# Fitting a nanobody to CcmA

The surface this nanobody covers is a run of β-strands and adjoining loops, where charged side chains mingle with small hydrophobic patches. It belongs to the cell shape determination protein CcmA, from an unclassified Chloroflexota bacterium. All structures and changes in binding here are computed predictions, not measurements.

Target sequence: MAIPQGSNVRADEIIETSIGSSVSMQGILKAEGNIRIDGLFEGKIETAGNVIVGRTGAVAADIVARNVLVAGKVKGNIQAHDRLEIIASGKVLGDIEAITLYIEEGGRHHGQTRMAGDEDADQFLLEGPR

Starting nanobody, numbered sequentially rather than by an antibody scheme: QVQLVESGGGLVQAGGSLRLSCAASGFEFKFYLMAWYRQAPGKEREWVAAIRPGDDSTKYADSVKGRFTISRDNAKNTVYLQMNSLKPEDTAVYYCYVGNFGKYWGQGTQVTVSA

Here is the predicted structure of the unmutated complex.
């Protein structure tokens, strides 16, 4: 169990983009590196790196990222190309797709889950060409 | 509008090779995981391979490891599946997938491997 604030960042990662707790932004955020959001963001986030939604963060956006850590609130769909983690304070309203999923006790998710790249998980898909 | 168009399928003898392509449009290709799935007659669709954006790291189903290679070209918005040492059990319609919760699939390309 990683400590949510800064645990991934303090170990080996550099945050390229940080939106502070007093910031309110709207738009499309495209990046190659890691993103931390502690403020209000509305729109879309696409990165090849990781996204951390801090405890004070409120994101109304679709998120496409490698790893996603949710300590705050997300309203929108999350596509994690590796791991999605929702810690105890985290809340996600929307659909999630990830290769691995971890939801800490107290974390909340409302929506559908798709586990990408897992043979058995794909057998529970509700839609598809057949 | 997202579009995925597969090509490169065909009839090949066991032991042969084929290279599938999937041309993608309507989204920022370089930020998305791309995958191949396949469906044989009377069977459920199964995952085959995936390639992540950024570092191009890959993951394969056990049944194709060592024989299939997934790759991508961000300049051409194209993902590829090189299939070597093909076996009759690889016969299937192969689908390109860009995620988004099972929503965006190509129309598929038929691969038939004769004994």
């Amino acid at each position: 169990m990683a400590i949510p604030q800064g645990s991934n960042v303090r170990a080996d990662e550099i945050i390229e983009t940080s939106i502070g707790s007093s910031v309110s932004m709207q738009g499309i955020l495209k990046a190659e590196g890691n993103i931390r959001i502690d403020g209000l963001f509305e729109g879309k986030i696409e990165t090849a790196g990781n996204v951390i939604v801090g405890r004070t963060g409120a994101v109304a956006a679709d998120i496409v990222a490698r790893n996603v850590l949710v300590a705050g609130k997300v309203k929108g769909n999350i596509q994690a190309h590796d791991r999605l983690e929702i810690i105890a304070s985290g809340k996600v309203l929307g659909d999630i797709e990830a290769i691995t999923l971890y939801i800490e006790e107290g974390g909340r998710h409302h929506g559908q889950t798709r586990m990408a790249g897992d043979e058995d998980a794909d057998q529970f898909l509700l839609e598809g060409p057949r | 509008q997202v579009q995925l168009v597969e090509s490169g399928g065909g009839l090949v003898q066991a032991g042969g090779s084929l290279r599938l392509s999937c041309a993608a449009s309507g989204f920022e290709f370089k930020f998305y995981l791309m995958a191949w799935y396949r469906q044989a007659p009377g069977k459920e669709r199964e995952w085959v391979a995936a390639i992540r954006p950024g570092d191009d790291s890959t993951k394969y189903a056990d049944s194709v490891k060592g024989r299939f290679t997934i790759s991508r070209d961000n300049a051409k918005n194209t993902v590829y599946l090189q299939m070597n040492s093909l076996k009759p059990e690889d016969t299937a319609v192969y689908y390109c997938y860009v995620g988004n919760f099972g929503k965006y699939w190509g129309q598929g390309t038929q691969v038939t491997v004769s004994a």

Each step makes several changes together in the parent sequence, meaning the best design so far.

1. Would you expect Y32Q, R52L and G54L to loosen the binder's hold? Its Tyr32 hydrogen-bonds to target Lys44 and Glu46, Arg52 pairs with target Asp82, and Gly54 grazes target Ala48. Yes, the predicted hold loosens greatly. No reliable pose emerges, perhaps because leucine cannot replace arginine's salt bridge and glutamine lacks tyrosine's ring.

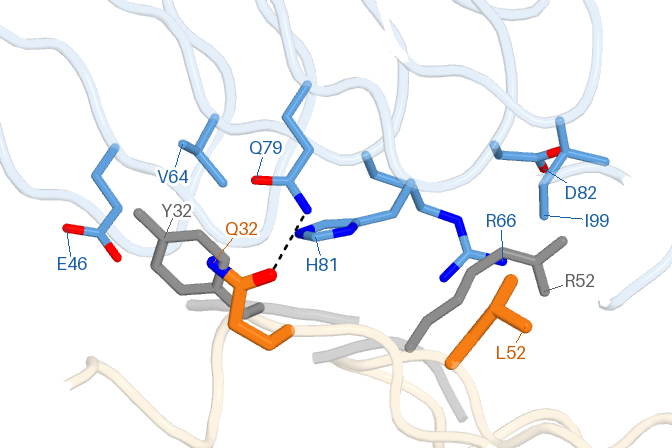
Y32Q and R52L near target Glu46, His81 and Asp82, with old side chains gray, new ones orange and target residues blue. Throughout, dashed lines are the polar contacts of just the one model drawn; the description keeps to bonds found in a majority of the models.

2. Do E28N, F31Y and F101W make this a weaker binder? Its Glu28 forms a salt bridge with target Lys30, Phe31 rests against target Lys30, Glu46 and Thr47, and Phe101 lies across target Asn77 to Gln79 and Asp95 to Glu97. Yes, it is predicted to be weaker. Its placement becomes uncertain; the lost charge or the enlarged aromatics could be responsible.

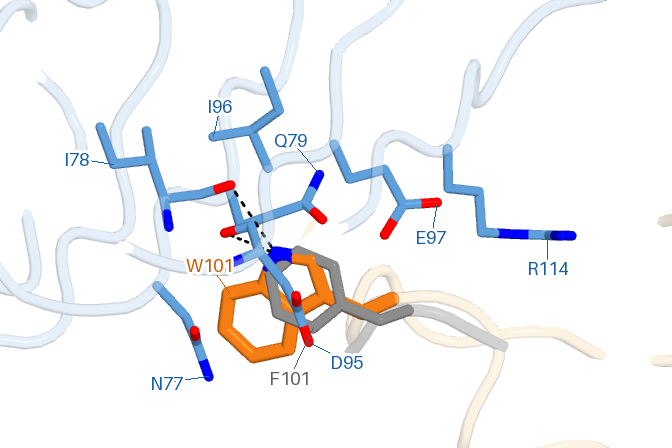
F101W beside target Asn77, Gln79 and Glu97.

3. Could L33Y, K59I and F101D give a tighter hold? The binder's Leu33 leans on target His81, Lys59 skims target Ile99 and Gly117, and Phe101 covers the strands around target Gln79. No, the modelled hold is far looser, with no dependable pose. Aspartate would replace a packing ring with negative charge near target Asp95 and Glu97, a plausible penalty.

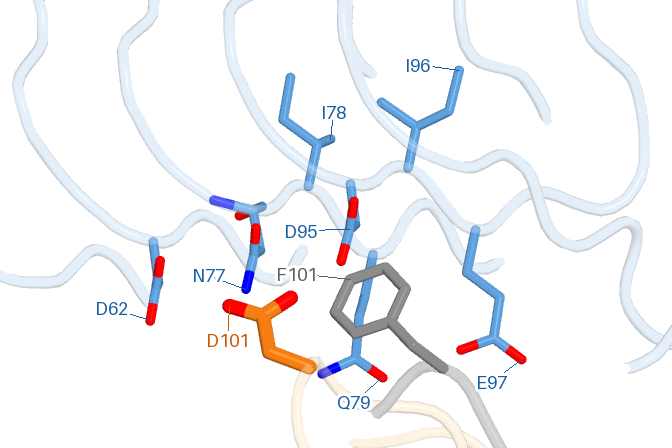
F101D laid onto the parent's pose, near target Asp95 and Glu97.

4. Should L33F, G99R and N100Y go into affinity maturation? The binder's Leu33 touches target His81, while Gly99 brushes target Gln79 and Glu97 and Asn100 makes backbone hydrogen bonds to them. No; in this parent they are predicted to undermine binding. The larger side chains may be hard to accommodate, but no trustworthy pose is available to check.

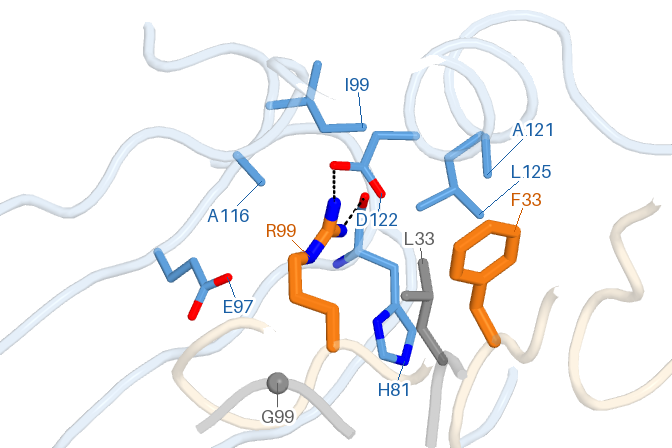
G99R and L33F with target His81, Glu97 and Asp122.

5. Do F31L, G54D and G102Q improve recognition of the target? The binder's Phe31 sits against target Lys30, Glu46 and Thr47, while Gly54 and Gly102 just reach target Ala48 and Arg114, respectively. No, computed recognition worsens sharply, and the binder cannot be placed with confidence. Leucine may cover that patch less well than a flat ring.

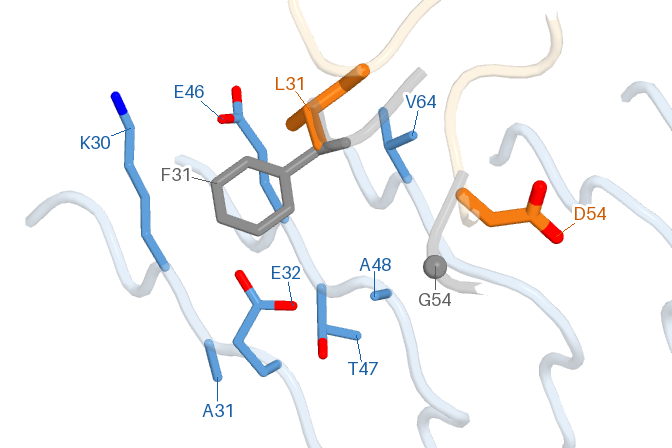
F31L and G54D near target Lys30, Glu46 and Ala48.

6. Gain, loss or no change from E28D, K30R and K103R? The binder's Glu28 pairs with target Lys30, its own Lys30 pairs with target Glu32, and its Lys103 has no lasting partner. A predicted gain, and this becomes the parent sequence. Asp28 and Arg30 preserve the salt bridges, and the pose shifts so that binder Phe101 meets target Ile63 and gains a backbone hydrogen bond to target Gln79. Other contacts lapse and each new side chain sits near a like charge, so the benefit may come from the overall reseating.

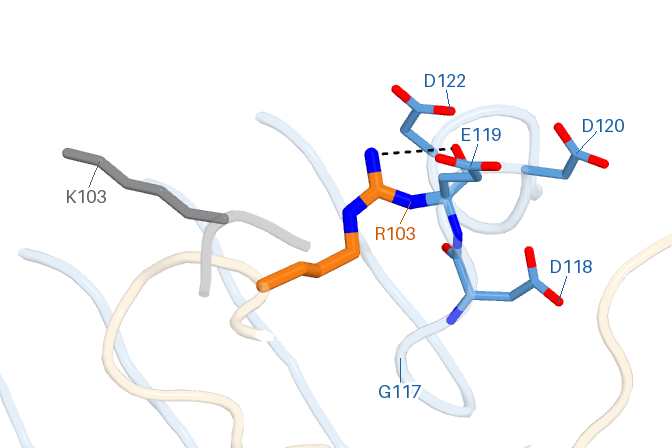
K103R with target Asp118, Glu119 and Asp120.

7. Would you expect P53T, Y97N and F101H to loosen the hold? The binder's Pro53 rests on target His81, Tyr97 hydrogen-bonds to target Glu97, and Phe101 now covers target Asp62, Ile63, Val64 and Asn77. Yes, the predicted hold is much looser. No convincing pose remains, and the more polar histidine may be a poor match for that partly hydrophobic patch.

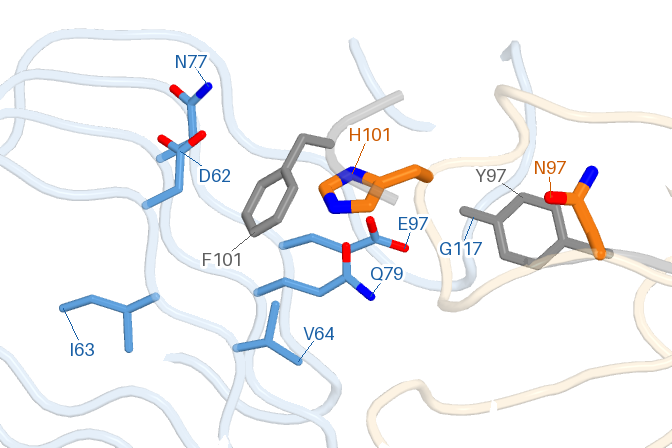
F101H and Y97N laid onto the parent's pose, near target Ile63, Val64 and Glu97.

8. Do R30L, G54E and G99I weaken the binder? Its Arg30 pairs with target Glu32, Gly54 grazes target Ala48, and Gly99 makes a backbone hydrogen bond to target Gln79. Yes, modelled binding is far weaker, and the pose is unresolved. Removing a salt bridge and replacing flexible glycines could both contribute.

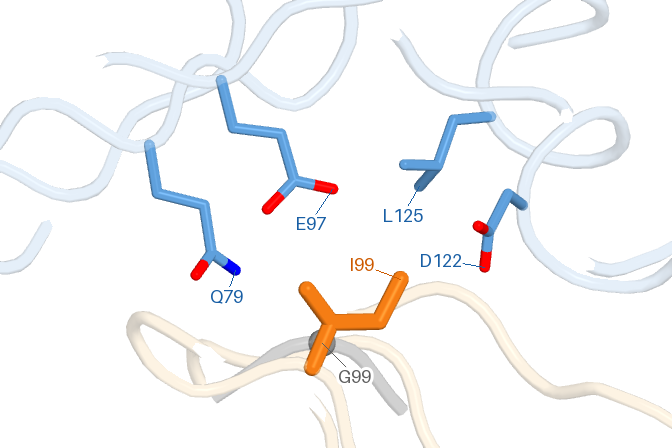
G99I beside target Gln79 and Glu97.

9. Could L33I, D55F and Y97G tighten the hold? The binder's Leu33 contacts target His81, Asp55 forms a salt bridge with target Arg66, and Tyr97 hydrogen-bonds to target Glu97. No, the computed hold is far looser, without a credible pose. Phenylalanine and glycine cannot make those polar side-chain contacts, and losing the tyrosine ring may also unsettle the nanobody itself.

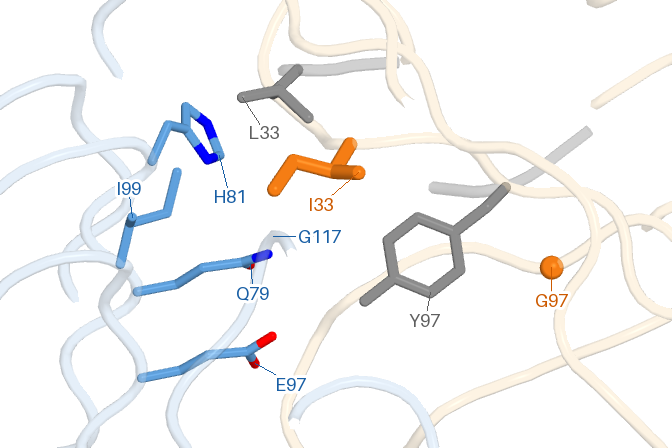
L33I and Y97G with target His81 and Glu97.

10. Should D28E, R30K and G99R go into affinity maturation? The binder's Asp28 and Arg30, which would revert to their starting identities, pair with target Lys30 and Glu32, and Gly99 has a backbone bond to target Gln79. No; together they are predicted to undermine binding severely. Arg99 gains a salt bridge to target Glu97, but the pose shifts and binder Phe101 leaves target Ile63. The contacts do not readily explain so large a loss.

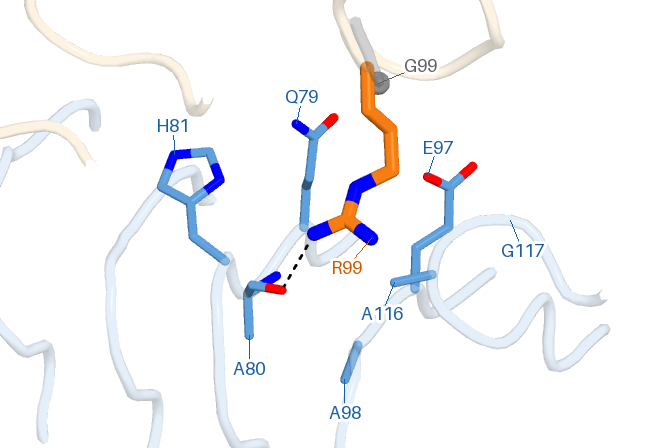
G99R among target Gln79, Ala80, Glu97 and Ala116.

11. Do F31I, G54W and D55W confer better recognition? The binder's Phe31 lies against target Lys30, Glu46 and Thr47, Gly54 skims target Ala48, and Asp55 pairs with target Arg66. No, predicted recognition is much worse, with no settled pose. As in step 5, losing the ring at 31 may matter, though adjacent tryptophans could also crowd CDR2.

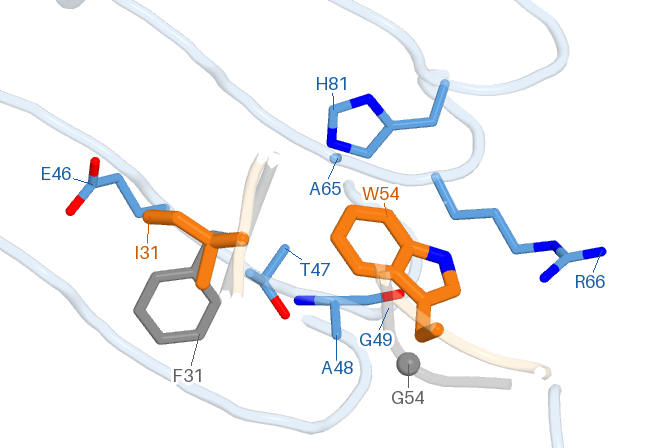
F31I and G54W laid onto the parent's pose, near target Glu46, Ala48 and Arg66.

12. Gain, loss or no change from L33F, G99R and N100Y in the current parent? The binder's Leu33 leans on target His81, Gly99 has its backbone bond to target Gln79, and Asn100 only brushes that glutamine. A predicted gain, and all three enter the parent sequence. Arg99 keeps the backbone bond and forms salt bridges with target Glu97 and Asp122, Tyr100 hydrogen-bonds to target Lys44, and Phe33 scarcely meets target His81. The pose shifts, separating binder Asp55 from target Arg66. These same changes lost ground in step 4, so their value depends on those from step 6, perhaps through the seating of CDR3.

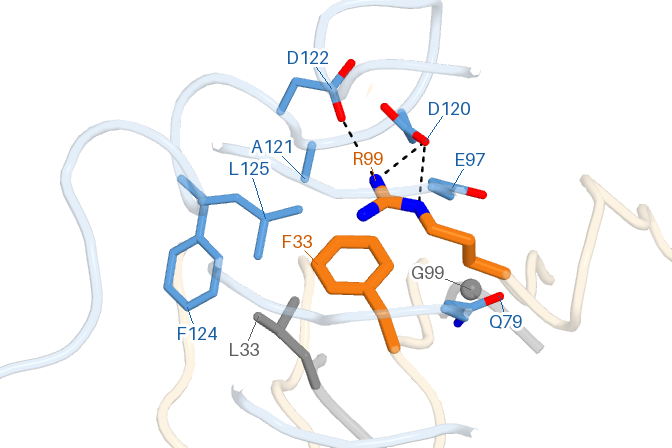
G99R and L33F with target Glu97, Asp122 and Phe124.

13. Would you expect R99M, F101W and G102R to loosen the hold? The binder's Arg99 pairs with target Glu97 and Asp122, Phe101 covers the patch around target Ile63, and Gly102 grazes target Gln79. Yes, the modelled hold loosens greatly. Met99 still touches target Glu97 but has no charge to offer, and Trp101 keeps its packing but loses the backbone bond to target Gln79. Binder Arg52 also parts from target Asp82 as the pose shifts, so lost polar contacts are a likely cause.

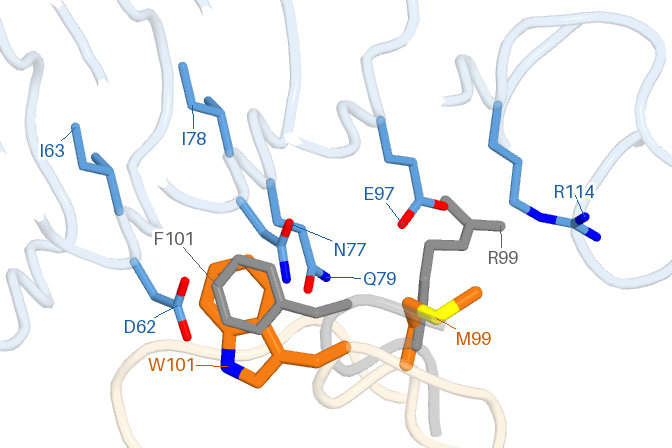
F101W and R99M near target Ile63, Gln79 and Glu97.

14. Do D28A, G102Y and R103Y make a weaker binder? Its Asp28 pairs with target Lys30, Gly102 lightly touches target Gln79, and Arg103 now forms salt bridges with target Glu97 and Asp120. Yes, a far weaker one is predicted. No clear pose is found, possibly because neutral replacements remove charge pairing from both CDR1 and CDR3.

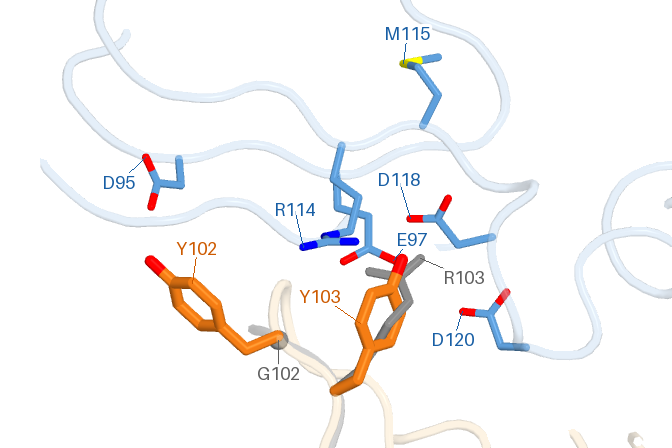
R103Y and G102Y laid onto the parent's pose, near target Glu97, Arg114 and Asp120.

15. Could F29V, G54P and K59Y give a tighter hold? The binder's Phe29 and Lys59 have no consistent target contact, and Gly54 just reaches target Ala48. Yes, the predicted hold is tighter, and the changes are kept. Pro54 settles against target Ala48 and Tyr59 against target Phe124, while Val29 stays out of contact. In the shifted pose, binder Trp47 meets target Asp120 and Gln123, although Arg99 loses its salt bridge to target Glu97. The added packing probably outweighs that loss.

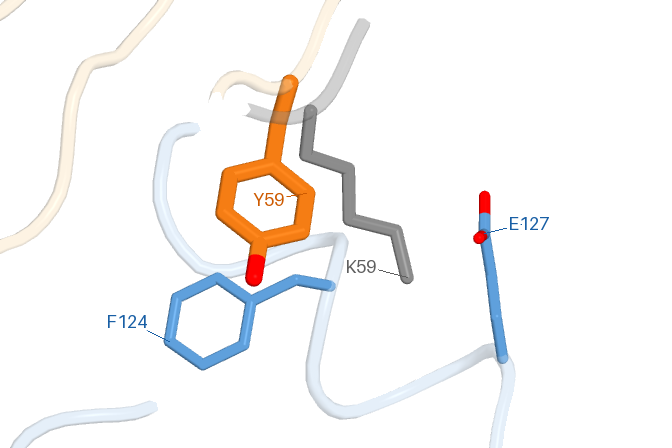
K59Y beside target Phe124 and Glu127.

The best design overall combines steps 6, 12 and 15, and is predicted to bind far better than the start, with a confidently modelled interface.

Final sequence: QVQLVESGGGLVQAGGSLRLSCAASGFDVRFYFMAWYRQAPGKEREWVAAIRPPDDSTYYADSVKGRFTISRDNAKNTVYLQMNSLKPEDTAVYYCYVRYFGRYWGQGTQVTVSA

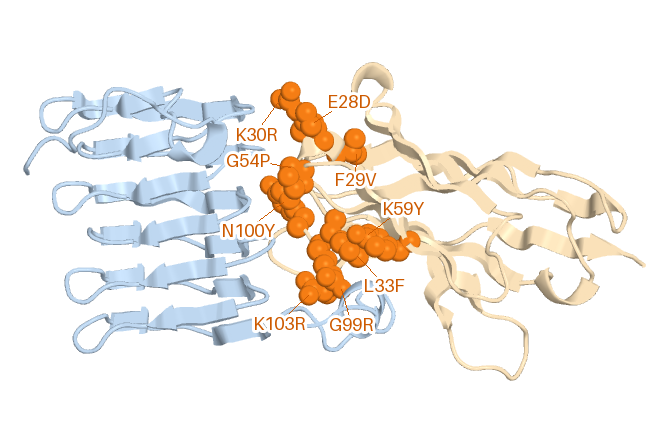
The final complex, with the target pale blue, the binder pale orange and side chains that differ from the start as orange spheres.

What does CcmA want from a binder? The predictions favor aromatic rings on its strands: binder Phe31 against target Lys30, Glu46 and Thr47, Tyr32 against target Glu46 and Val64, Tyr100 bonded to target Lys44, and Phe101 over target Ile63 and Val64. The binder's Phe33 and Tyr59 meet target Phe124 on a helix, while Pro53 and Pro54 offer compact surfaces to target His81 and Ala48.

Around this packing, the predictions favor complementary charges. Binder Asp28, Arg30 and Arg52 pair with target Lys30, Glu32 and Asp82, respectively. In the final model, binder Arg99 pairs with target Glu119 and Asp122, and Arg103 with target Glu97 and Glu119, while backbone hydrogen bonds tie CDR3 to target Gln79.

The predictions argue against neutralizing those charges or replacing Phe31 or Phe101, even with other aromatics. Since every change came in a group, these preferences are inferences, and a set that is disfavored in one parent sequence may be favored in another.